Q: How does a nanobody grip a site made largely of prolines, small side chains and exposed backbone, with few charges to pair with? The target is a DUF4280 domain-containing protein from Nocardia.

Target sequence: MAKVLVASARLSCGPVPPHGPITVTATAALTVDGNPVLVVADFARAVLACGVQPPSKPCTKLLPFTAGVSTVLTVGGQPVVLASAVAQTDATAANGGAFTVTAPGQTILDSK

Starting nanobody: EVQLVESGGGLVQPGGSLRLSCAASGFTFSDYFMSWVRQAPGKGLEWIGVINPWENTYYNPSLKSLVTISRDNSKNTLYLQMNSLRAEDTATYYCARVDYKYYGDSIGYSYIWGQGTTVTVSS

Predicted starting complex, target first:
Amino acid sequence: MAKVLVASARLSCGPVPPHGPITVTATAALTVDGNPVLVVADFARAVLACGVQPPSKPCTKLLPFTAGVSTVLTVGGQPVVLASAVAQTDATAANGGAFTVTAPGQTILDSK
Amino acid sequence: EVQLVESGGGLVQPGGSLRLSCAASGFTFSDYFMSWVRQAPGKGLEWIGVINPWENTYYNPSLKSLVTISRDNSKNTLYLQMNSLRAEDTATYYCARVDYKYYGDSIGYSYIWGQGTTVTVSS
Repeated sequence: MAKVLVASARLSCGPVPPHGPITVTATAALTVDGNPVLVVADFARAVLACGVQPPSKPCTKLLPFTAGVSTVLTVGGQPVVLASAVAQTDATAANGGAFTVTAPGQTILDSK
Repeated sequence: EVQLVESGGGLVQPGGSLRLSCAASGFTFSDYFMSWVRQAPGKGLEWIGVINPWENTYYNPSLKSLVTISRDNSKNTLYLQMNSLRAEDTATYYCARVDYKYYGDSIGYSYIWGQGTTVTVSS
């Protein structure tokens, strides 16, 4: 069980400096306390503001989730994404980037 | 009051192994990212790695093959397993709680530090 991510989630392309925030626009109608849940498809247009500087490659895209996507809760045919989610970035091999949830944005709704 | 207390340091021979513990109190341990950082004598701080509430781990690439970070949320305890120790691993080892602050397009990182435990790798 893990918390469902909502639009106010605090997300990063890595757990340490100089990785930076990830911004995701929610498309789902389902909300938790007025915050829309995030579904897998929302992450296709995620905006990464990675602080990694040349000569290292910065993170610019998320790769598909390998864990932490709900097996029971969908919205519009899309699974919701959980705080336990795991994904690499396009720069993980070079800079250690990794999808990182520092706050899910809500404390009420869990899913498996 | 947030408190982090490291233990398990001591003298170990090259090639040996050692497990450090960090006892946490004064906060909801299971909600936080936790980190290990070390400082060799006369040197700056060197980040070892971090573990999130779901036990996903992220390591300094130069140390990844030598260390394993784990946690027991039921005991409020963070662990560092070190193997194949070398003289250059002689350091004070600190446990830290990681706090994140978002500034729109950047993130501030801050740490609440433990007191440290000293590891000496010597014949």

A: It has to rely on nonpolar packing and well-placed hydrogen bonds. Every structure here is modelled, so every effect on binding is a prediction rather than a measurement. Numbering is sequential along each chain, without an antibody scheme.

Q: Could S106P give the binder a tighter hold on the target?

A: No, a much looser hold is predicted. S106, in CDR3, only grazes target P21, yet the mutant has no reliable docking position. That contact explains little; proline may restrict the loop's shape.

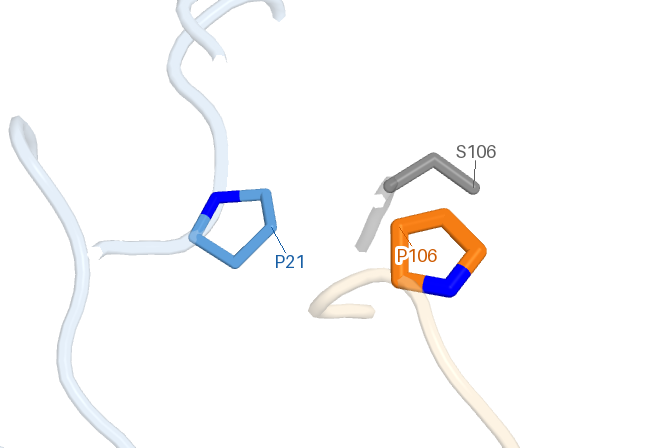
S106P beside target P21, with the old side chain gray, the new one orange and target residues blue. The close-ups each come from a single predicted structure, whose polar contacts are dashed; the description keeps to bonds found in a majority of the models.

Q: Is F33H something I'd regret ordering, binding-wise?

A: Probably; predicted binding gets worse. F33, in CDR1, rests against target P15, T100, V101 and T102. With histidine the binder's placement becomes uncertain, perhaps because a smaller, more polar ring suits this patch poorly.

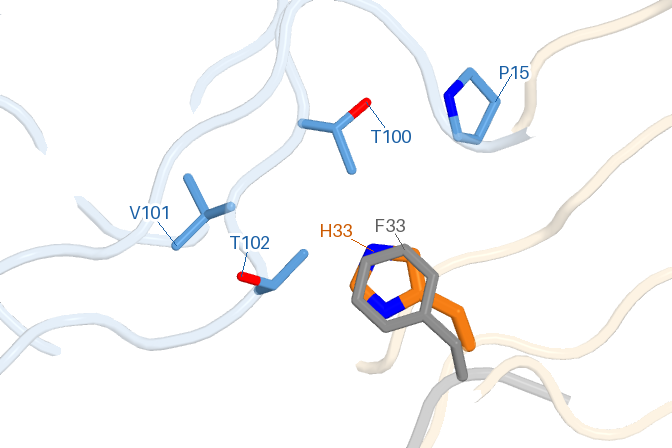
F33H with target P15, T100, V101 and T102.

Q: Does Y102E/Y109E make this a better binder?

A: No, a far worse one in the model, with no dependable pose. In CDR3, Y102 lies against target R10, L11, P21 and T102, while Y109 covers target P15, V16 and P17. Both hydrogen-bond to target backbone. Glutamates replace broad rings with charge, though neither substitution can be blamed individually.

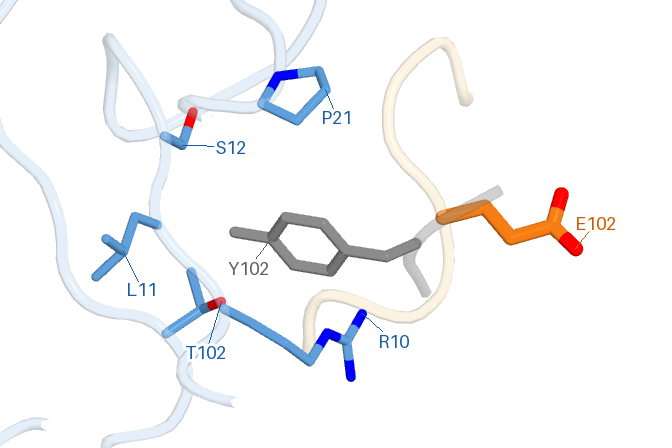
Y102E with target R10, L11, S12, P21 and T102.

Q: What happens to binding in the N52T mutant?

A: It is predicted to go up, and this becomes the working design. Neither residue at this CDR2 position touches the target consistently. Nearby binder W54 gains contact with target V101, so the benefit may be indirect.

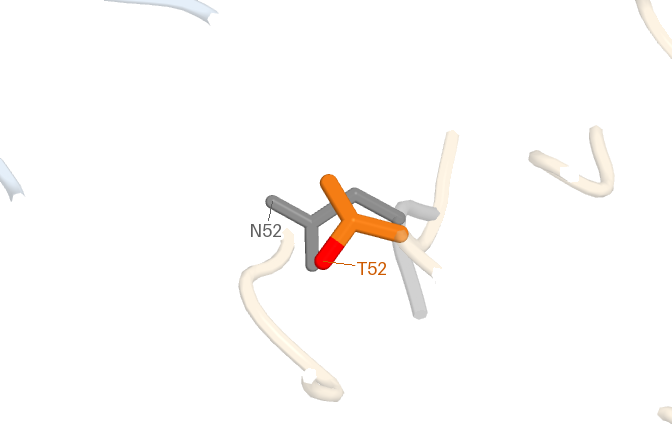
N52T, with no target residue close enough to draw.

Q: Does Y102D weaken the interaction?

A: Yes, the computed interaction weakens sharply, and no clear pose remains. Besides packing, Y102 hydrogen-bonds to target T102 and the target's L11 backbone. Aspartate is probably too short and too polar to stand in.

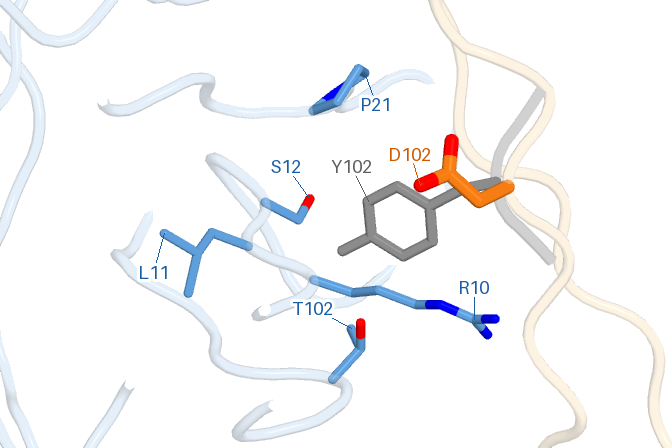
Y102D with target R10, L11, S12, P21 and T102.

Q: Could W54N/Y109L tighten the hold?

A: No, expect a far looser hold, with uncertain docking. W54 covers target A83, S84, V101 and P104, while Y109 lies along a target loop, hydrogen-bonding to its backbone at G14, V16 and H19. Losing either aromatic could be responsible.

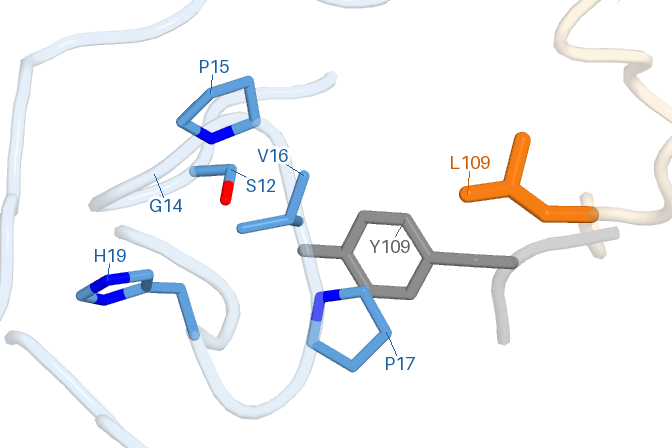
Y109L, laid onto the earlier design's pose, with target S12, G14, P15, V16, P17 and H19.

Q: Would I regret ordering Y102M?

A: Probably; modelled binding gets much worse, and no convincing complex forms. Methionine lacks the ring and hydroxyl that engage target L11 and T102. Since it is uncharged, tyrosine seems to offer something beyond neutrality and hydrophobicity.

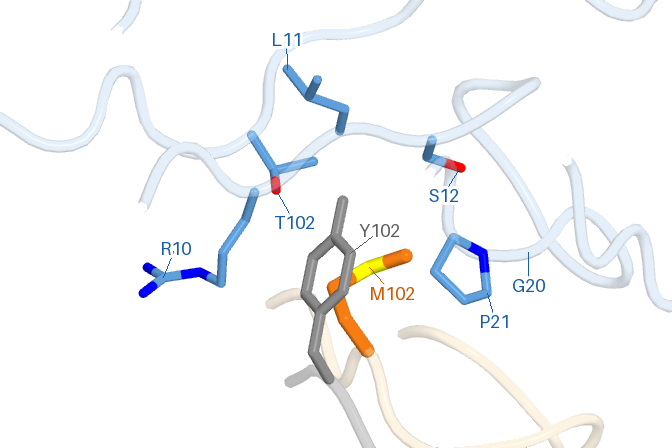
Y102M with target R10, L11, S12, G20, P21 and T102.

Q: Does W54Y/S106P make a better binder?

A: No, a worse one, by prediction. Y54 keeps target A83 and S84 but trades V101 and P104 for A2. P106 makes no lasting contact, and binder Y102 loses target L11 and P21. Proline may be disturbing CDR3, but this pair cannot separate the two effects.

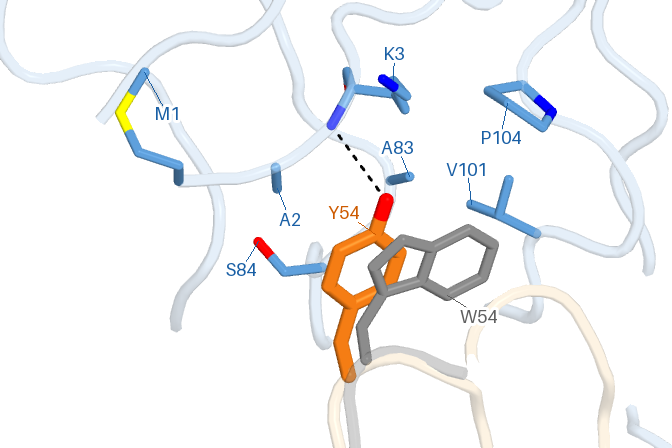
W54Y with target M1, A2, K3, A83, S84, V101 and P104.

Q: What happens to binding with S106G/I107S?

A: It is expected to drop steeply, leaving no trustworthy pose. In CDR3, I107 sits against target S12, G20 and P21, the last of which S106 merely brushes. Serine offers less nonpolar surface than isoleucine and glycine adds flexibility; either might hurt.

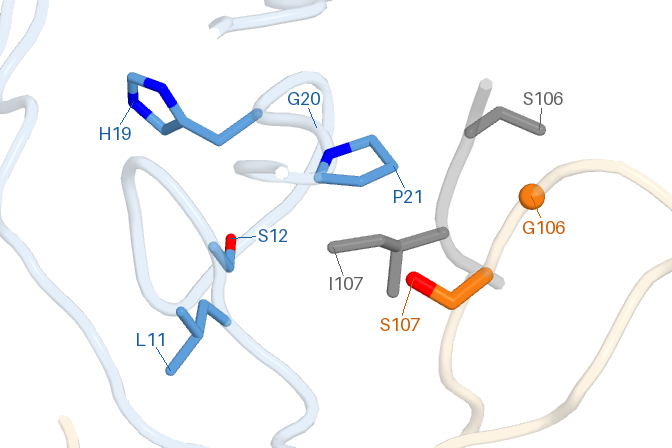
S106G/I107S, laid onto the earlier design's pose, with target L11, S12, H19, G20 and P21.

Q: Does W54Y/Y100F weaken the interaction?

A: No, the predicted interaction tightens greatly, and both substitutions enter the working design. Y54 again meets target A2, A83 and S84, now also hydrogen-bonding to the target's K3 backbone. F100, in CDR3, still touches target T102 but lacks tyrosine's bond to the target's P15 backbone. Binder N56 and Y58 also lose bonds to the target backbone, at S84 and F99. Y54's new bond may help, though this mutant alone cannot assign credit.

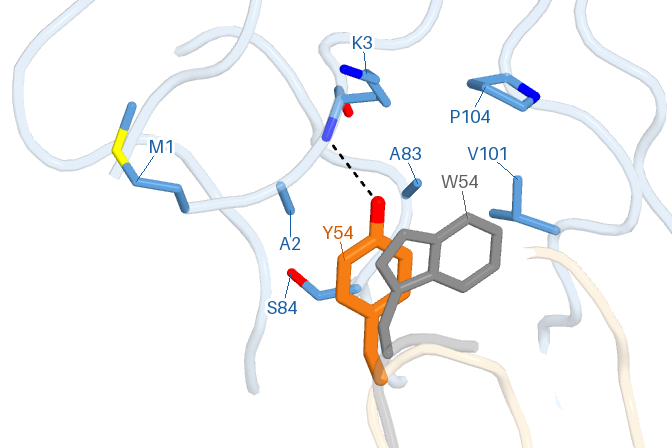
W54Y with target M1, A2, K3, A83, S84, V101 and P104.

Q: Could F100N give a tighter hold?

A: No, the modelled hold is far looser and the binder's position unresolved. F100 leans on target T102, and small, polar asparagine probably cannot fill the ring's space.

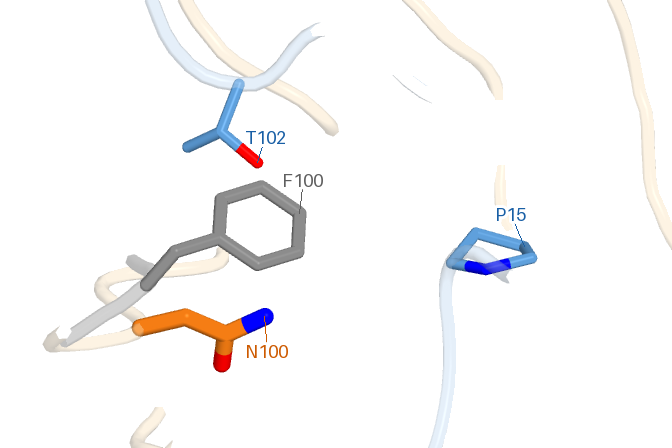
F100N with target P15 and T102.

Q: Is Y32S/F100Y an order I'd regret?

A: No, it improves predicted binding and becomes the working design. Y100 keeps target T102, regains the bond to target P15's backbone and packs against that proline, which binder Y109 stops touching. Position 32, in CDR1, has no persistent contact before or after. The restored hydroxyl is a plausible cause, but Y32S may contribute.

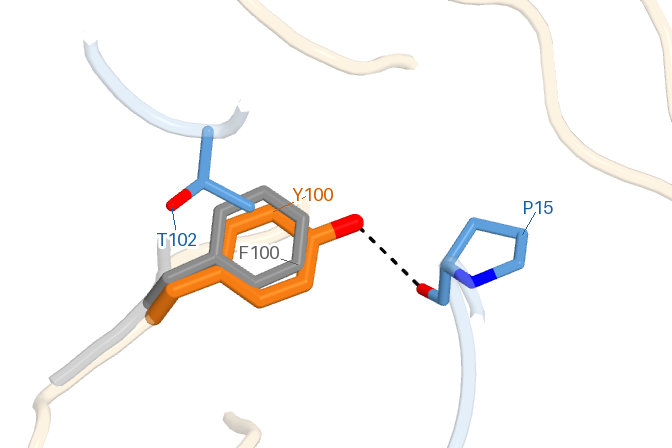
F100Y with target P15 and T102.

Q: Does Y54E/I107T make the binder better?

A: No, it is predicted to be far worse, without a settled pose. Glutamate puts charge where Y54 meets target A2, A83 and S84, and threonine offers less hydrocarbon to target S12, G20 and P21. Either could undermine packing.

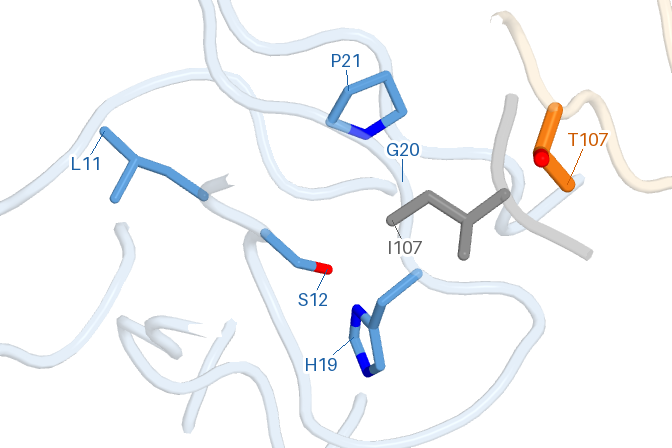
I107T with target L11, S12, H19, G20 and P21.

Q: What happens to binding in the V50I/Y109K mutant?

A: Computed binding falls a long way. I50, in CDR2, touches target P15 as valine does, but K109 gives up tyrosine's contacts with target V16, P17 and H19. The binder shifts: its F33 leaves target T100 and V101, and its Y54 loses the bond to target K3. New contacts from binder W47, Y58 and Y103 apparently fail to compensate.

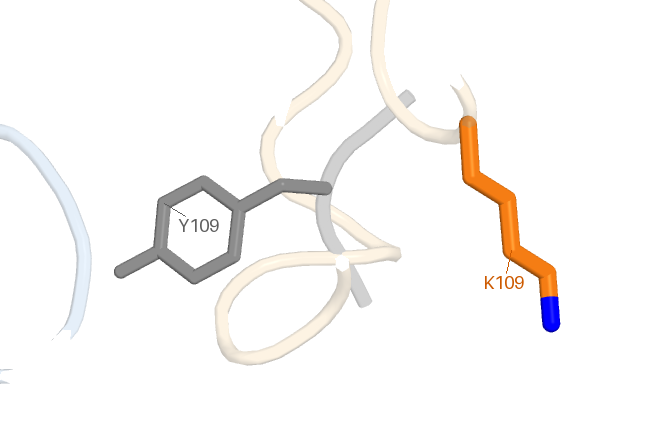
Y109K, with the old binder laid onto the new pose and no target residue close enough to draw.

Q: Does Y109F weaken the interaction?

A: No, the predicted interaction is essentially unaffected, and the working design keeps Y109. Phenylalanine loses the backbone bonds to target V16 and H19 but lies against target P15, V16, P17 and H19. Here the ring seems to matter more than the hydroxyl.

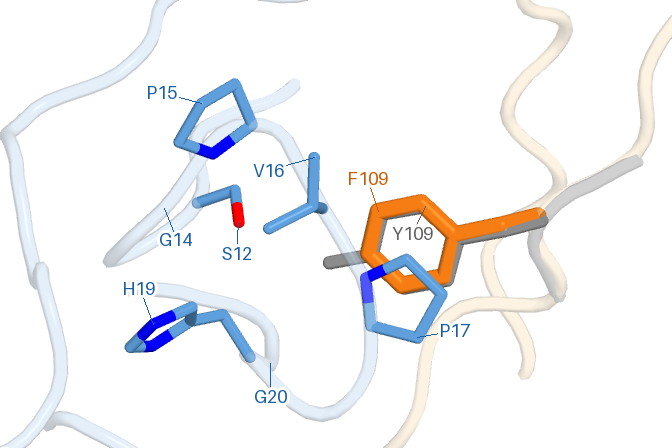
Y109F with target S12, G14, P15, V16, P17, H19 and G20.

Q: Could Y54W tighten the binder's hold?

A: No, the predicted hold is much looser. Tryptophan recovers target V101 and P104 but loses target A2 and the K3 backbone bond. Elsewhere, binder W47 and N56 gain contacts while F33 loses target T100. This single reversal shows that tyrosine is preferred in this design, plausibly for its hydrogen bond.

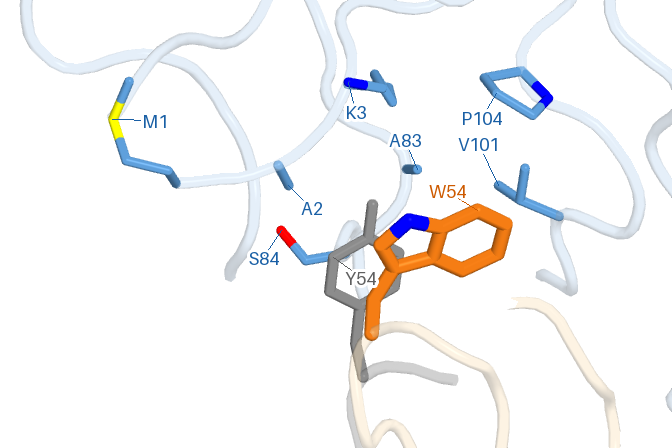
Y54W with target M1, A2, K3, A83, S84, V101 and P104.

Q: Would I regret ordering Y100P/I107D?

A: Probably; expected binding is far worse, with no credible docking. Proline removes the ring and hydroxyl facing target P15 and may distort CDR3, while aspartate brings charge to isoleucine's place beside target G20 and P21. Their separate costs are unknown.

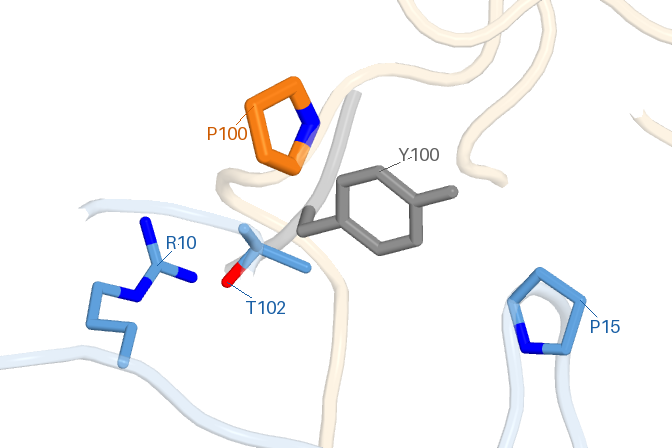
Y100P with target R10, P15 and T102.

Q: Does Y54M/G104Y make a better binder?

A: No, a much worse one in the model. M54 retains target A2 and S84 but loses A83 and the K3 backbone bond. In CDR3, Y104 only skims target P21, as glycine does. The lost contacts may be responsible, though replacing glycine could also strain the loop.

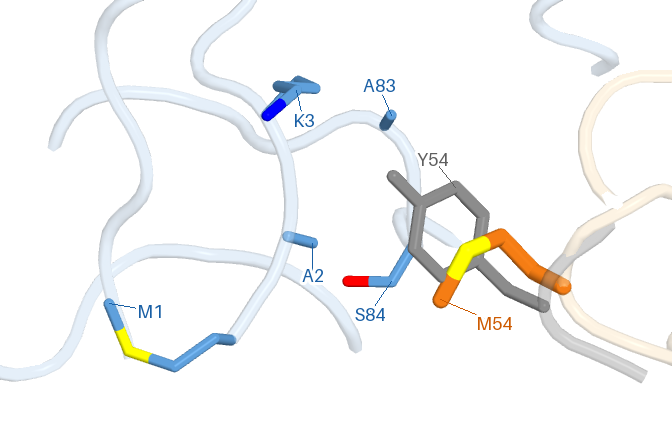
Y54M with target M1, A2, K3, A83 and S84.

Q: Which design comes out best overall?

A: The one carrying Y32S/N52T/W54Y, with Y100 restored. It is predicted to bind far better than the starting nanobody, and its interface is modelled with confidence.

Final sequence: EVQLVESGGGLVQPGGSLRLSCAASGFTFSDSFMSWVRQAPGKGLEWIGVITPYENTYYNPSLKSLVTISRDNSKNTLYLQMNSLRAEDTATYYCARVDYKYYGDSIGYSYIWGQGTTVTVSS

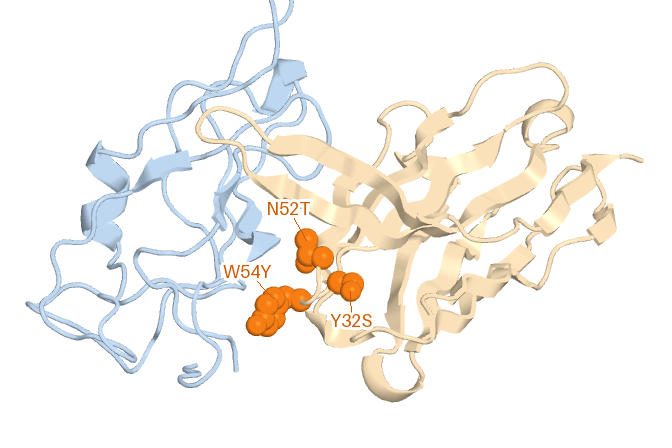
The final complex, with the target pale blue, the binder pale orange and the side chains changed by Y32S/N52T/W54Y as orange spheres.

Q: So what does this target want from a binder?

A: The predictions favor aromatic rings spread over its prolines and small residues, with hydroxyls reaching its backbone. On the binder, that means tyrosine at 102 beside target L11, tyrosine at 54 beside target K3, and phenylalanine at 33. Positions 100 and 109 accept tyrosine or phenylalanine, with a possible edge for tyrosine at 100. Threonine at 52 seems to help indirectly. Nonpolar I107 looks worth keeping, although it is only ever changed in pairs, and W47, V50 and Y58 complete the packing around target P15 and V16.

The predictions disfavor proline at 106, tryptophan at 54, and replacing the interface rings with charged, small polar or flexible side chains.